# Tuning a minibinder against a Desulfocurvibacter africanus thioesterase domain-containing protein

The surface covered by this binder was a stretch of β-sheet bearing methionine, valine and leucine side chains, bordered by an arginine-containing strand and loop and by the target's C-terminal segment. The target was a thioesterase domain-containing protein from Desulfocurvibacter africanus, and the binder was a 64-residue minibinder. Nothing here was measured experimentally: the structures and the binding outcomes are all predictions.

Target sequence: MIDAYLSAVRQESQTVNRLFGYMGIRVVEITPAHAVLALPFREEFLQGAGSLAGGIQAALMDEAMAHAVLAGLEPDRQTVTMDLHMRYLRPAGRSSLRAEARIVRRGGRVVVVEGEIQNDAGEAVSLATASFLIIRPESRQPKG

Starting binder: MKFTQEELTSIQVYLTNQIMAAAGGDQDKVDAQAEKVVETLENPGDIEALKIATKLVENFIKEQ

In silico complex, binder last:
């Protein structure tokens, strides 16, 4: 159930989302219109040249967007990313990150989302836009 | 033979992207067409359903 998942994932000790646990992602806010996730800094997020990896930022942003979409879904629905476009504005440095996602348009099947990642100083380090597809996993299961 | 859930999701994303590309930013058209196509494909979720869903997308594109 989406509601039970969202209640559990907000808890610091949550075990319902392994990626959050693995990366150290913490939930600041999840609503049907908006989500905010925080990512404390780790040395493991640096790419080979010593900059905070763009792929880490994309993963954080995709999760923030997905949770905003998920929070507005009927219980029997799920969502998947159709596209994610990142624009990197400045090096993130050795900073913790804050990803903010907001719903631009929630259609019956396609949800358009935009987002921003900020560093510890409150500066935007990347921007994003994305489209999400709403699916019904139950309708894909054989009915015996 | 039915597609797996992962295969169906990938096909649904692909077809919906085709709809979006053709709709010229008209998100109401995207939602309406995507609803038809996704539901058609999912029931029963096999190659015959894919053929029908693909034709729906092709016809939609022609009409734009």
């Amino acid at each position: 159930m989406i509601d039970a998942y969202l209640s559990a994932v907000r808890q610091e000790s949550q075990t319902v989302n392994r990626l959050f646990g693995y990366m150290g992602i913490r939930v600041v806010e999840i609503t049907p219109a908006h989500a905010v996730l925080a990512l404390p800094f780790r040395e493991e997020f640096l790419q080979g040249a010593g900059s905070l990896a763009g792929g880490i930022q994309a993963a954080l942003m995709d999760e923030a967007m997905a949770h905003a979409v998920l929070a507005g879904l009927e219980p029997d629905r799920q969502t998947v990313t159709m596209d994610l476009h990142m624009r990197y504005l400045r090096p993130a440095g050795r900073s913790s990150l804050r990803a903010e996602a907001r719903i631009v348009r929630r259609g019956g099947r396609v949800v358009v989302v935009e987002g921003e990642i900020q560093n510890d100083a409150g500066e935007a380090v990347s921007l994003a836009t994305a489209s999400f597809l709403i699916i019904r996993p139950e309708s894909r299961q054989p009915k015996g | 033979m039915k597609f797996t859930q992962e295969e169906l999701t990938s096909i649904q994303v692909y077809l919906t992207n085709q709809i979006m590309a053709a709709a010229g930013g008209d998100q109401d058209k995207v939602d309406a067409q995507a609803e038809k196509v996704v539901e058609t494909l999912e029931n029963p979720g096999d190659i015959e359903a894919l053929k029908i869903a693909t034709k729906l997308v092709e016809n939609f594109i022609k009409e734009q």

In the starting model, binder helix 1 laid T9, V13, T16 and M20 across the sheet at target V80, M82, S131 and L133. Helix 2 set the acidic D28, D31 and E35 against target R105 and R109. Each variant changed the running best, which at first was this starting binder.

## 1. D31Q

D31Q left predicted binding about the same. On helix 2, D31 had formed a salt bridge with target R105 and hydrogen bonds to the backbone of target R109 and V110. Glutamine gave up the salt bridge but kept those bonds and reached the backbone of target G108, while binder E42 picked up contacts with target R109 and R136. These gains may have offset the lost charge pair. D31 stayed.

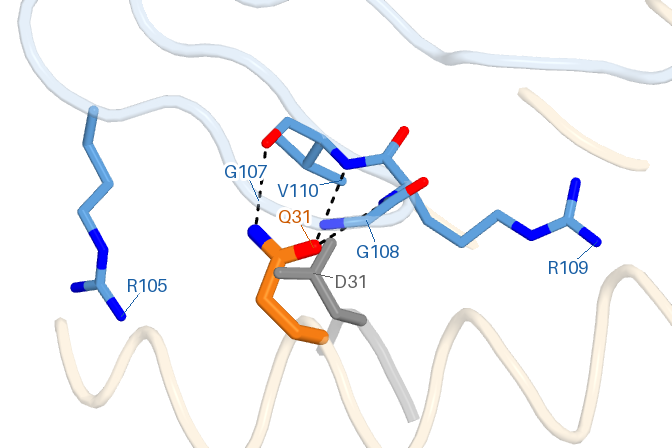
D31Q, with the old side chain in gray, the new one in orange and target R105 and G107 to V110 in blue. Here and below, any dashes link polar atoms that lie close in one sampled model; only those that persist from model to model count as bonds in the text.

## 2. Q12H

With Q12H, predicted binding was weaker. Q12 on helix 1 had only grazed target L133 and I135, and histidine kept just a marginal contact with L133. A rigid ring may have suited this edge less well than a flexible amide, though such faint contacts explained little.

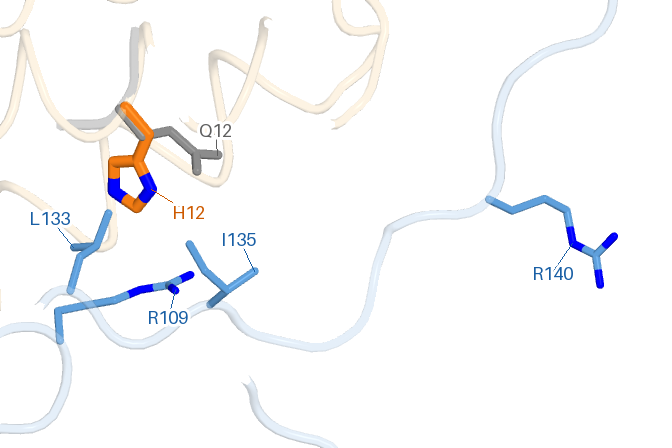
Q12H near target R109, L133, I135 and R140.

## 3. A34I

A34I made a poorer predicted binder. The small alanine on helix 2 had rested against target R109, and the isoleucine variant could not be placed reliably. A plausible reading is that the helix ran too close to the target loop to take so much extra bulk.

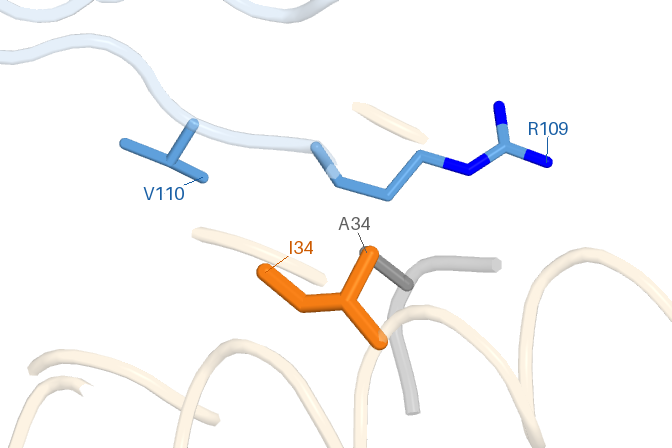
A34I beside target R109 and V110.

## 4. D31V and A34E

Together, D31V and A34E brought a large predicted loss, and the binding geometry became uncertain. Valine could supply neither D31's salt bridge to target R105 nor its side-chain hydrogen bonds to the loop, and glutamate may have crowded the spot where A34 met target R109. Either change, or both, could have been responsible.

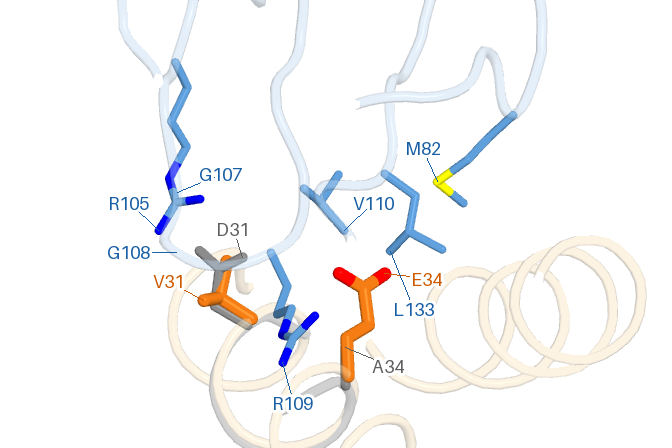
D31V and A34E laid onto the earlier design's pose, with target residues including R105, R109 and V110.

## 5. N17L and M20S

Pairing N17L with M20S made no clear difference to predicted binding. On helix 1, leucine settled against target M82, which asparagine had only brushed, but serine lost M20's packing on target M82 and S131. Helix 2 also shed contacts, including D31's salt bridge to target R105. A hydrophobic gain and loss may have cancelled out, and the variant was not kept.

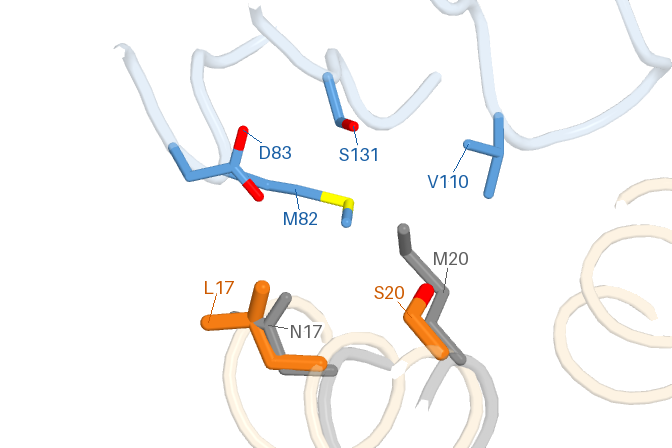
N17L and M20S with target M82, D83, V110 and S131.

## 6. Q12R and N17G

Q12R with N17G was predicted to destabilize the complex severely. Both original residues had sat at the fringe, Q12 near target L133 and I135 and N17 near target M82 and D83, so lost contacts were a poor explanation. No trustworthy model of the complex emerged. Glycine may have loosened helix 1, or arginine may have been unwelcome near the target's own arginines.

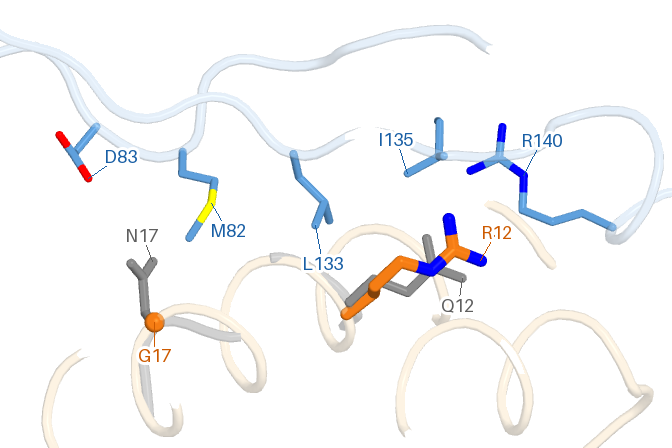
Q12R and N17G overlaid on the earlier design's pose, near target M82, D83, L133, I135 and R140.

## 7. D31W and V38K

The variant carrying D31W and V38K was a far poorer predicted binder. Its placement was unresolved, but both changes were chemically suspect. Tryptophan put a bulky ring where aspartate had bonded to the target's loop backbone, and lysine put positive charge where V38 had leaned on target R109.

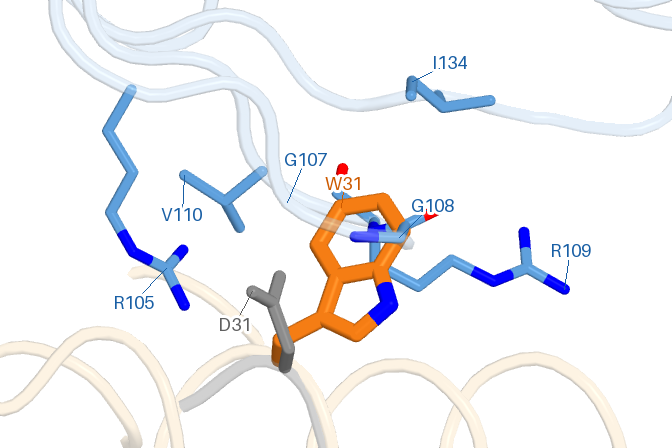
D31W laid onto the earlier design's pose, among target R105, G107 to V110 and I134.

## 8. E39R

After E39R, predicted binding was essentially unchanged. E39 on helix 2 had made only glancing contact with target R109 and R136, and arginine brought a like charge close to both. The reversal was probably tolerated because this position lay at the rim, where solvent can screen charges. The running best kept E39.

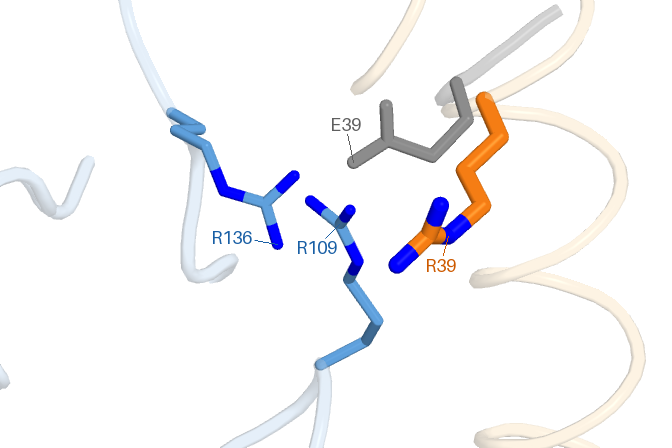
E39R near target R109 and R136.

## 9. V13A

V13A weakened predicted binding. Valine had sat against target M82 along the contact face of helix 1, and with alanine the binder's position was no longer well defined. Trimming the side chain probably removed useful hydrophobic packing on the sheet.

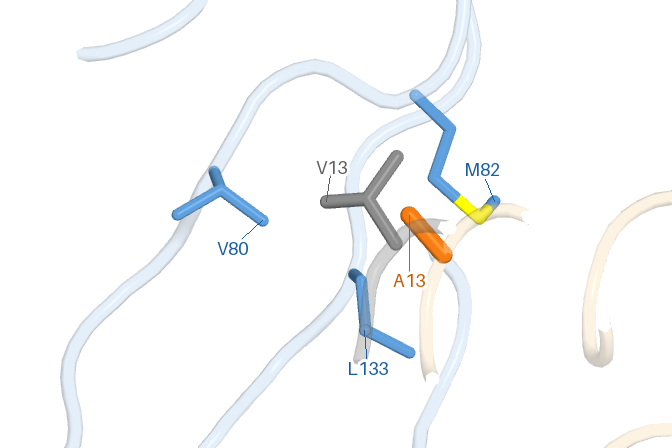
V13A with target V80, M82 and L133.

## 10. E39F

E39F produced neither a predicted gain nor a loss, and was not carried forward. The ring found no lasting partner where glutamate had skimmed target R109 and R136. Elsewhere, binder N17 gained a hydrogen bond to the backbone of target M82, while D31 lost its salt bridge to target R105. Position 39 again appeared to matter little.

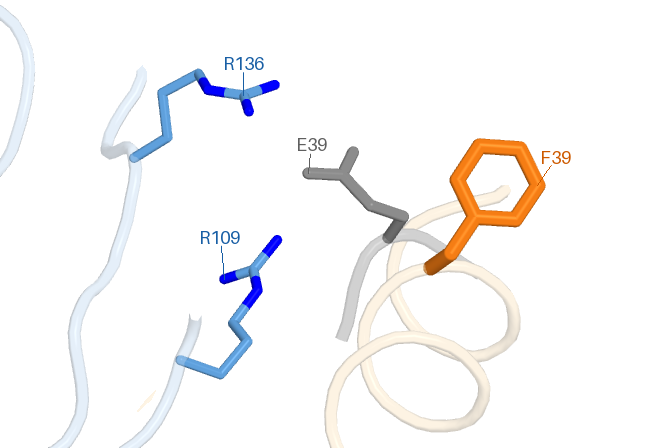
E39F alongside target R109 and R136.

## 11. V13Y and T16Y

Combining V13Y and T16Y gave a predicted loss. V13 and T16 had both lain against target M82, with T16 also meeting target L133. The variant's contacts could not be assigned with confidence, but the tyrosines may have been too large for the space between helix and sheet. Their separate effects remained unknown.

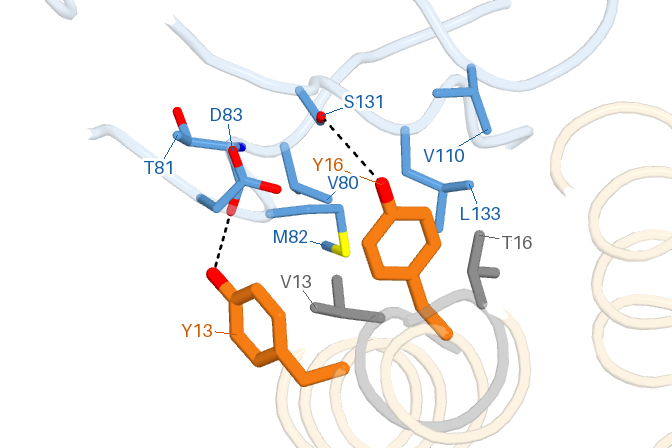
V13Y and T16Y with target residues including V80, M82, S131 and L133.

## 12. N17L and Q27M

With N17L and Q27M, predicted binding was stronger. Leucine again turned a faint contact with target M82 into real packing. On helix 2, methionine kept Q27's contact with target R105, added a backbone hydrogen bond to it and reached target V110, which binder V30 no longer packed against.

Better hydrophobic coverage was a likely reason, but neither change was tested alone, so the credit belonged to the pair. Both entered the running best.

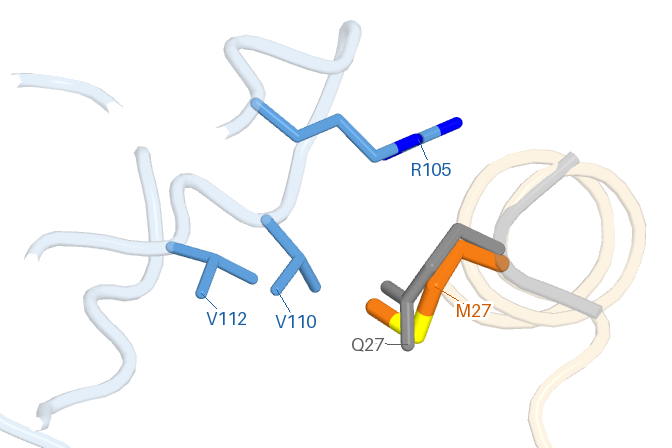
Q27M with target R105, V110 and V112.

## 13. L17F and A34V

L17F plus A34V left predicted binding level with the new running best. Phenylalanine kept the contact with target M82 and extended to target D83. Valine still met target R109, although binder E35 stopped packing there. Set beside A34I, this suggested that position 34 had a little spare room, at least in this background. Neither change was kept.

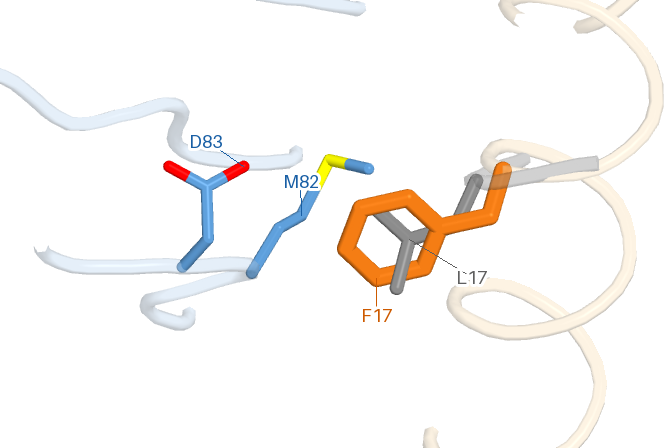
L17F beside target M82 and D83.

## 14. V13W and E39A

Introducing V13W and E39A made predicted binding much weaker, with no dependable bound arrangement. V13 had contacted target M82, whereas E39 had scarcely reached target R109. Since position 39 had tolerated other substitutions, crowding by tryptophan was the likelier cause, although this variant did not isolate it.

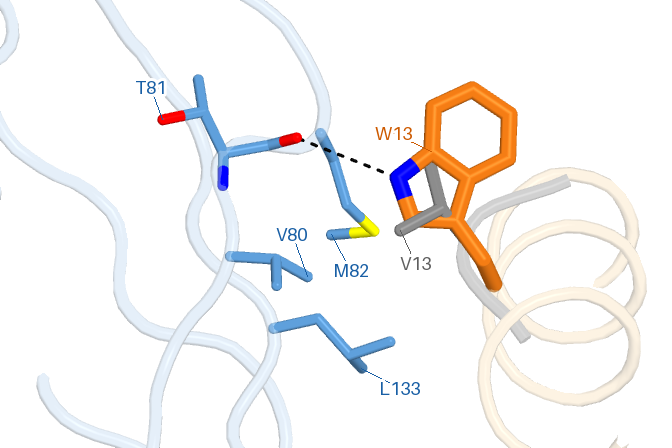
V13W with target V80, T81, M82 and L133.

## 15. E42Y

E42Y had little effect on predicted binding. Glutamate had been in slight contact with target R136, and tyrosine held on to nothing consistently. Binder Q12 gained packing on target L133 and D31 bonded to the backbone of target G108, but without evident benefit. E42 remained.

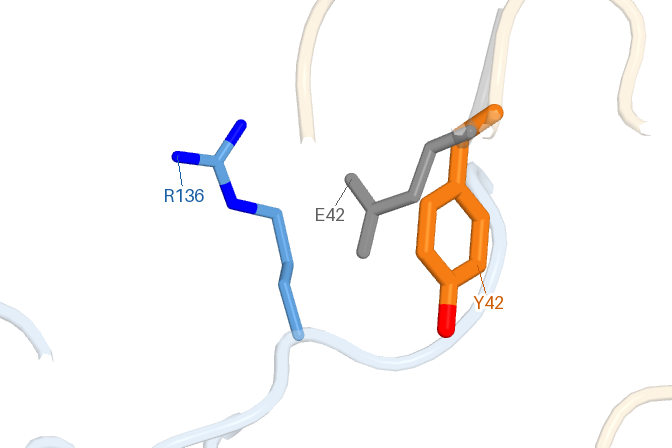
E42Y near target R136.

## 16. Q5Y

Q5Y was predicted to stabilize the complex greatly. Near the start of helix 1, glutamine had touched target P137 and hydrogen-bonded to the backbone of target E138. Tyrosine bonded instead to the backbone of target R136 and lay against both P137 and E138. On helix 2, V38 gained packing on target L133, and E42 on target R136.

Aromatic rings often pack well on proline, and tyrosine can donate a hydrogen bond as well, so it may have anchored the target's C-terminal segment. Y5 joined L17 and M27 in the running best.

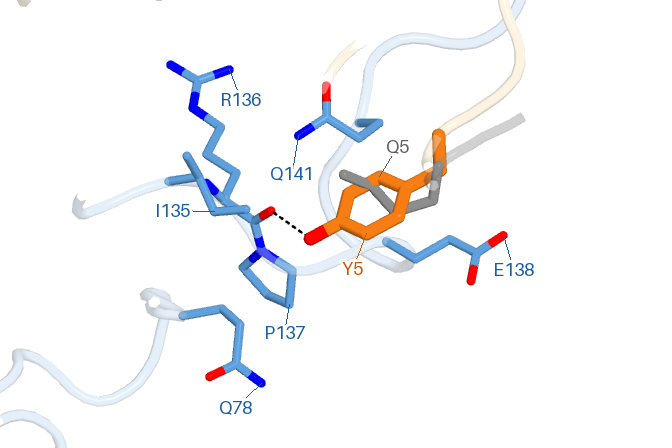
Q5Y with target Q78, I135 to E138 and Q141.

## 17. Y5Q and N43D

Y5Q together with N43D caused a large predicted loss. The reversion removed the ring that had covered target P137 and E138, presumably undoing the previous gain. N43, in a binder loop, had only brushed target P142. Still, aspartate may have added to the damage, because this variant lacked a convincing docked position while the earlier Q5 design had one.

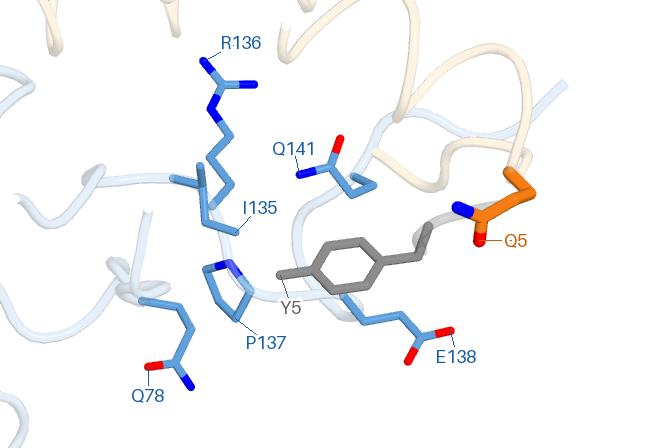
Y5Q laid onto the earlier design's pose, near target Q78, I135 to E138 and Q141.

## 18. T16V

Predicted binding held steady with T16V. Valine, similar in shape to threonine, packed against the same target residues, M82 and L133, suggesting that size mattered more here than the hydroxyl. Binder E42 lost its salt bridge to target R136 at no apparent net cost. T16 was retained.

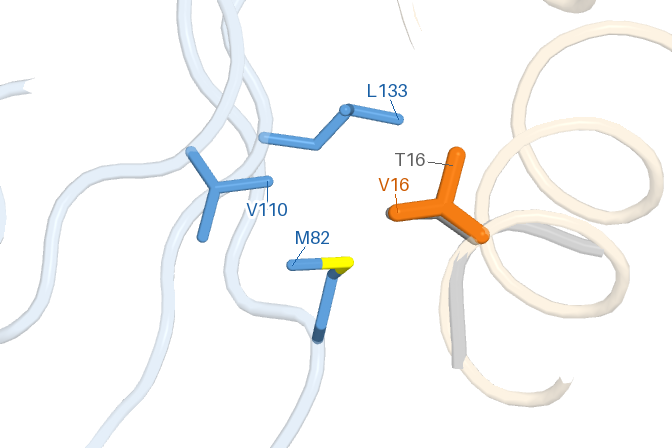
T16V with target M82, V110 and L133.

## The final design and what the target wants

The best design overall was variant 16, which carried Q5Y, N17L and Q27M and was a far better predicted binder than the start.

Final binder: MKFTYEELTSIQVYLTLQIMAAAGGDMDKVDAQAEKVVETLENPGDIEALKIATKLVENFIKEQ

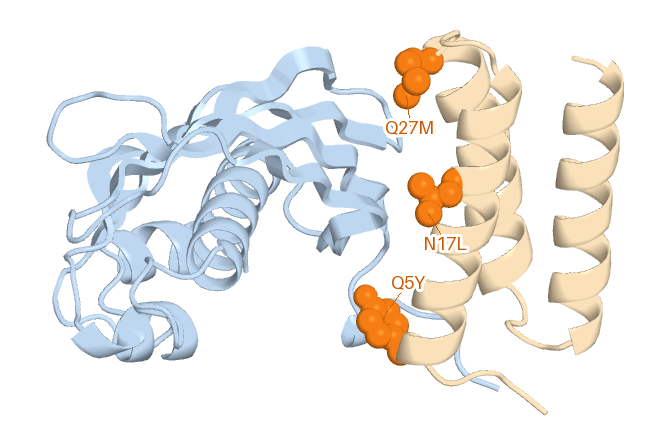
The final complex, with the target in pale blue, the binder in pale orange and side chains that differ from the start as orange spheres.

The predictions favored tyrosine at binder position 5, packed on target P137 and E138 and bonded to the backbone of R136. Along the sheet, they favored compact side chains: T9 on target V80 and I135, valine at 13 on target M82, and threonine or valine at 16 on target M82 and L133. Longer hydrophobic residues completed this face, with L17 and M20 on target M82 and M27 on target R105 and V110, though L17 and M27 showed a benefit only as a pair.

Facing the target's arginines, the favored design kept acidic D28, D31 and E35, with a small residue at 34 and valine at 38 against target R109. Position 31 appeared to need hydrogen bonding to the loop backbone more than charge, while positions 39 and 42 were permissive.

The predictions argued against alanine at 13, histidine at 12 and isoleucine at 34. With less certainty, because the changes came in pairs, they also discouraged large aromatics at 13 and 16, hydrophobic residues at 31, glycine at 17, and new charges at 12, 34, 38 and 43.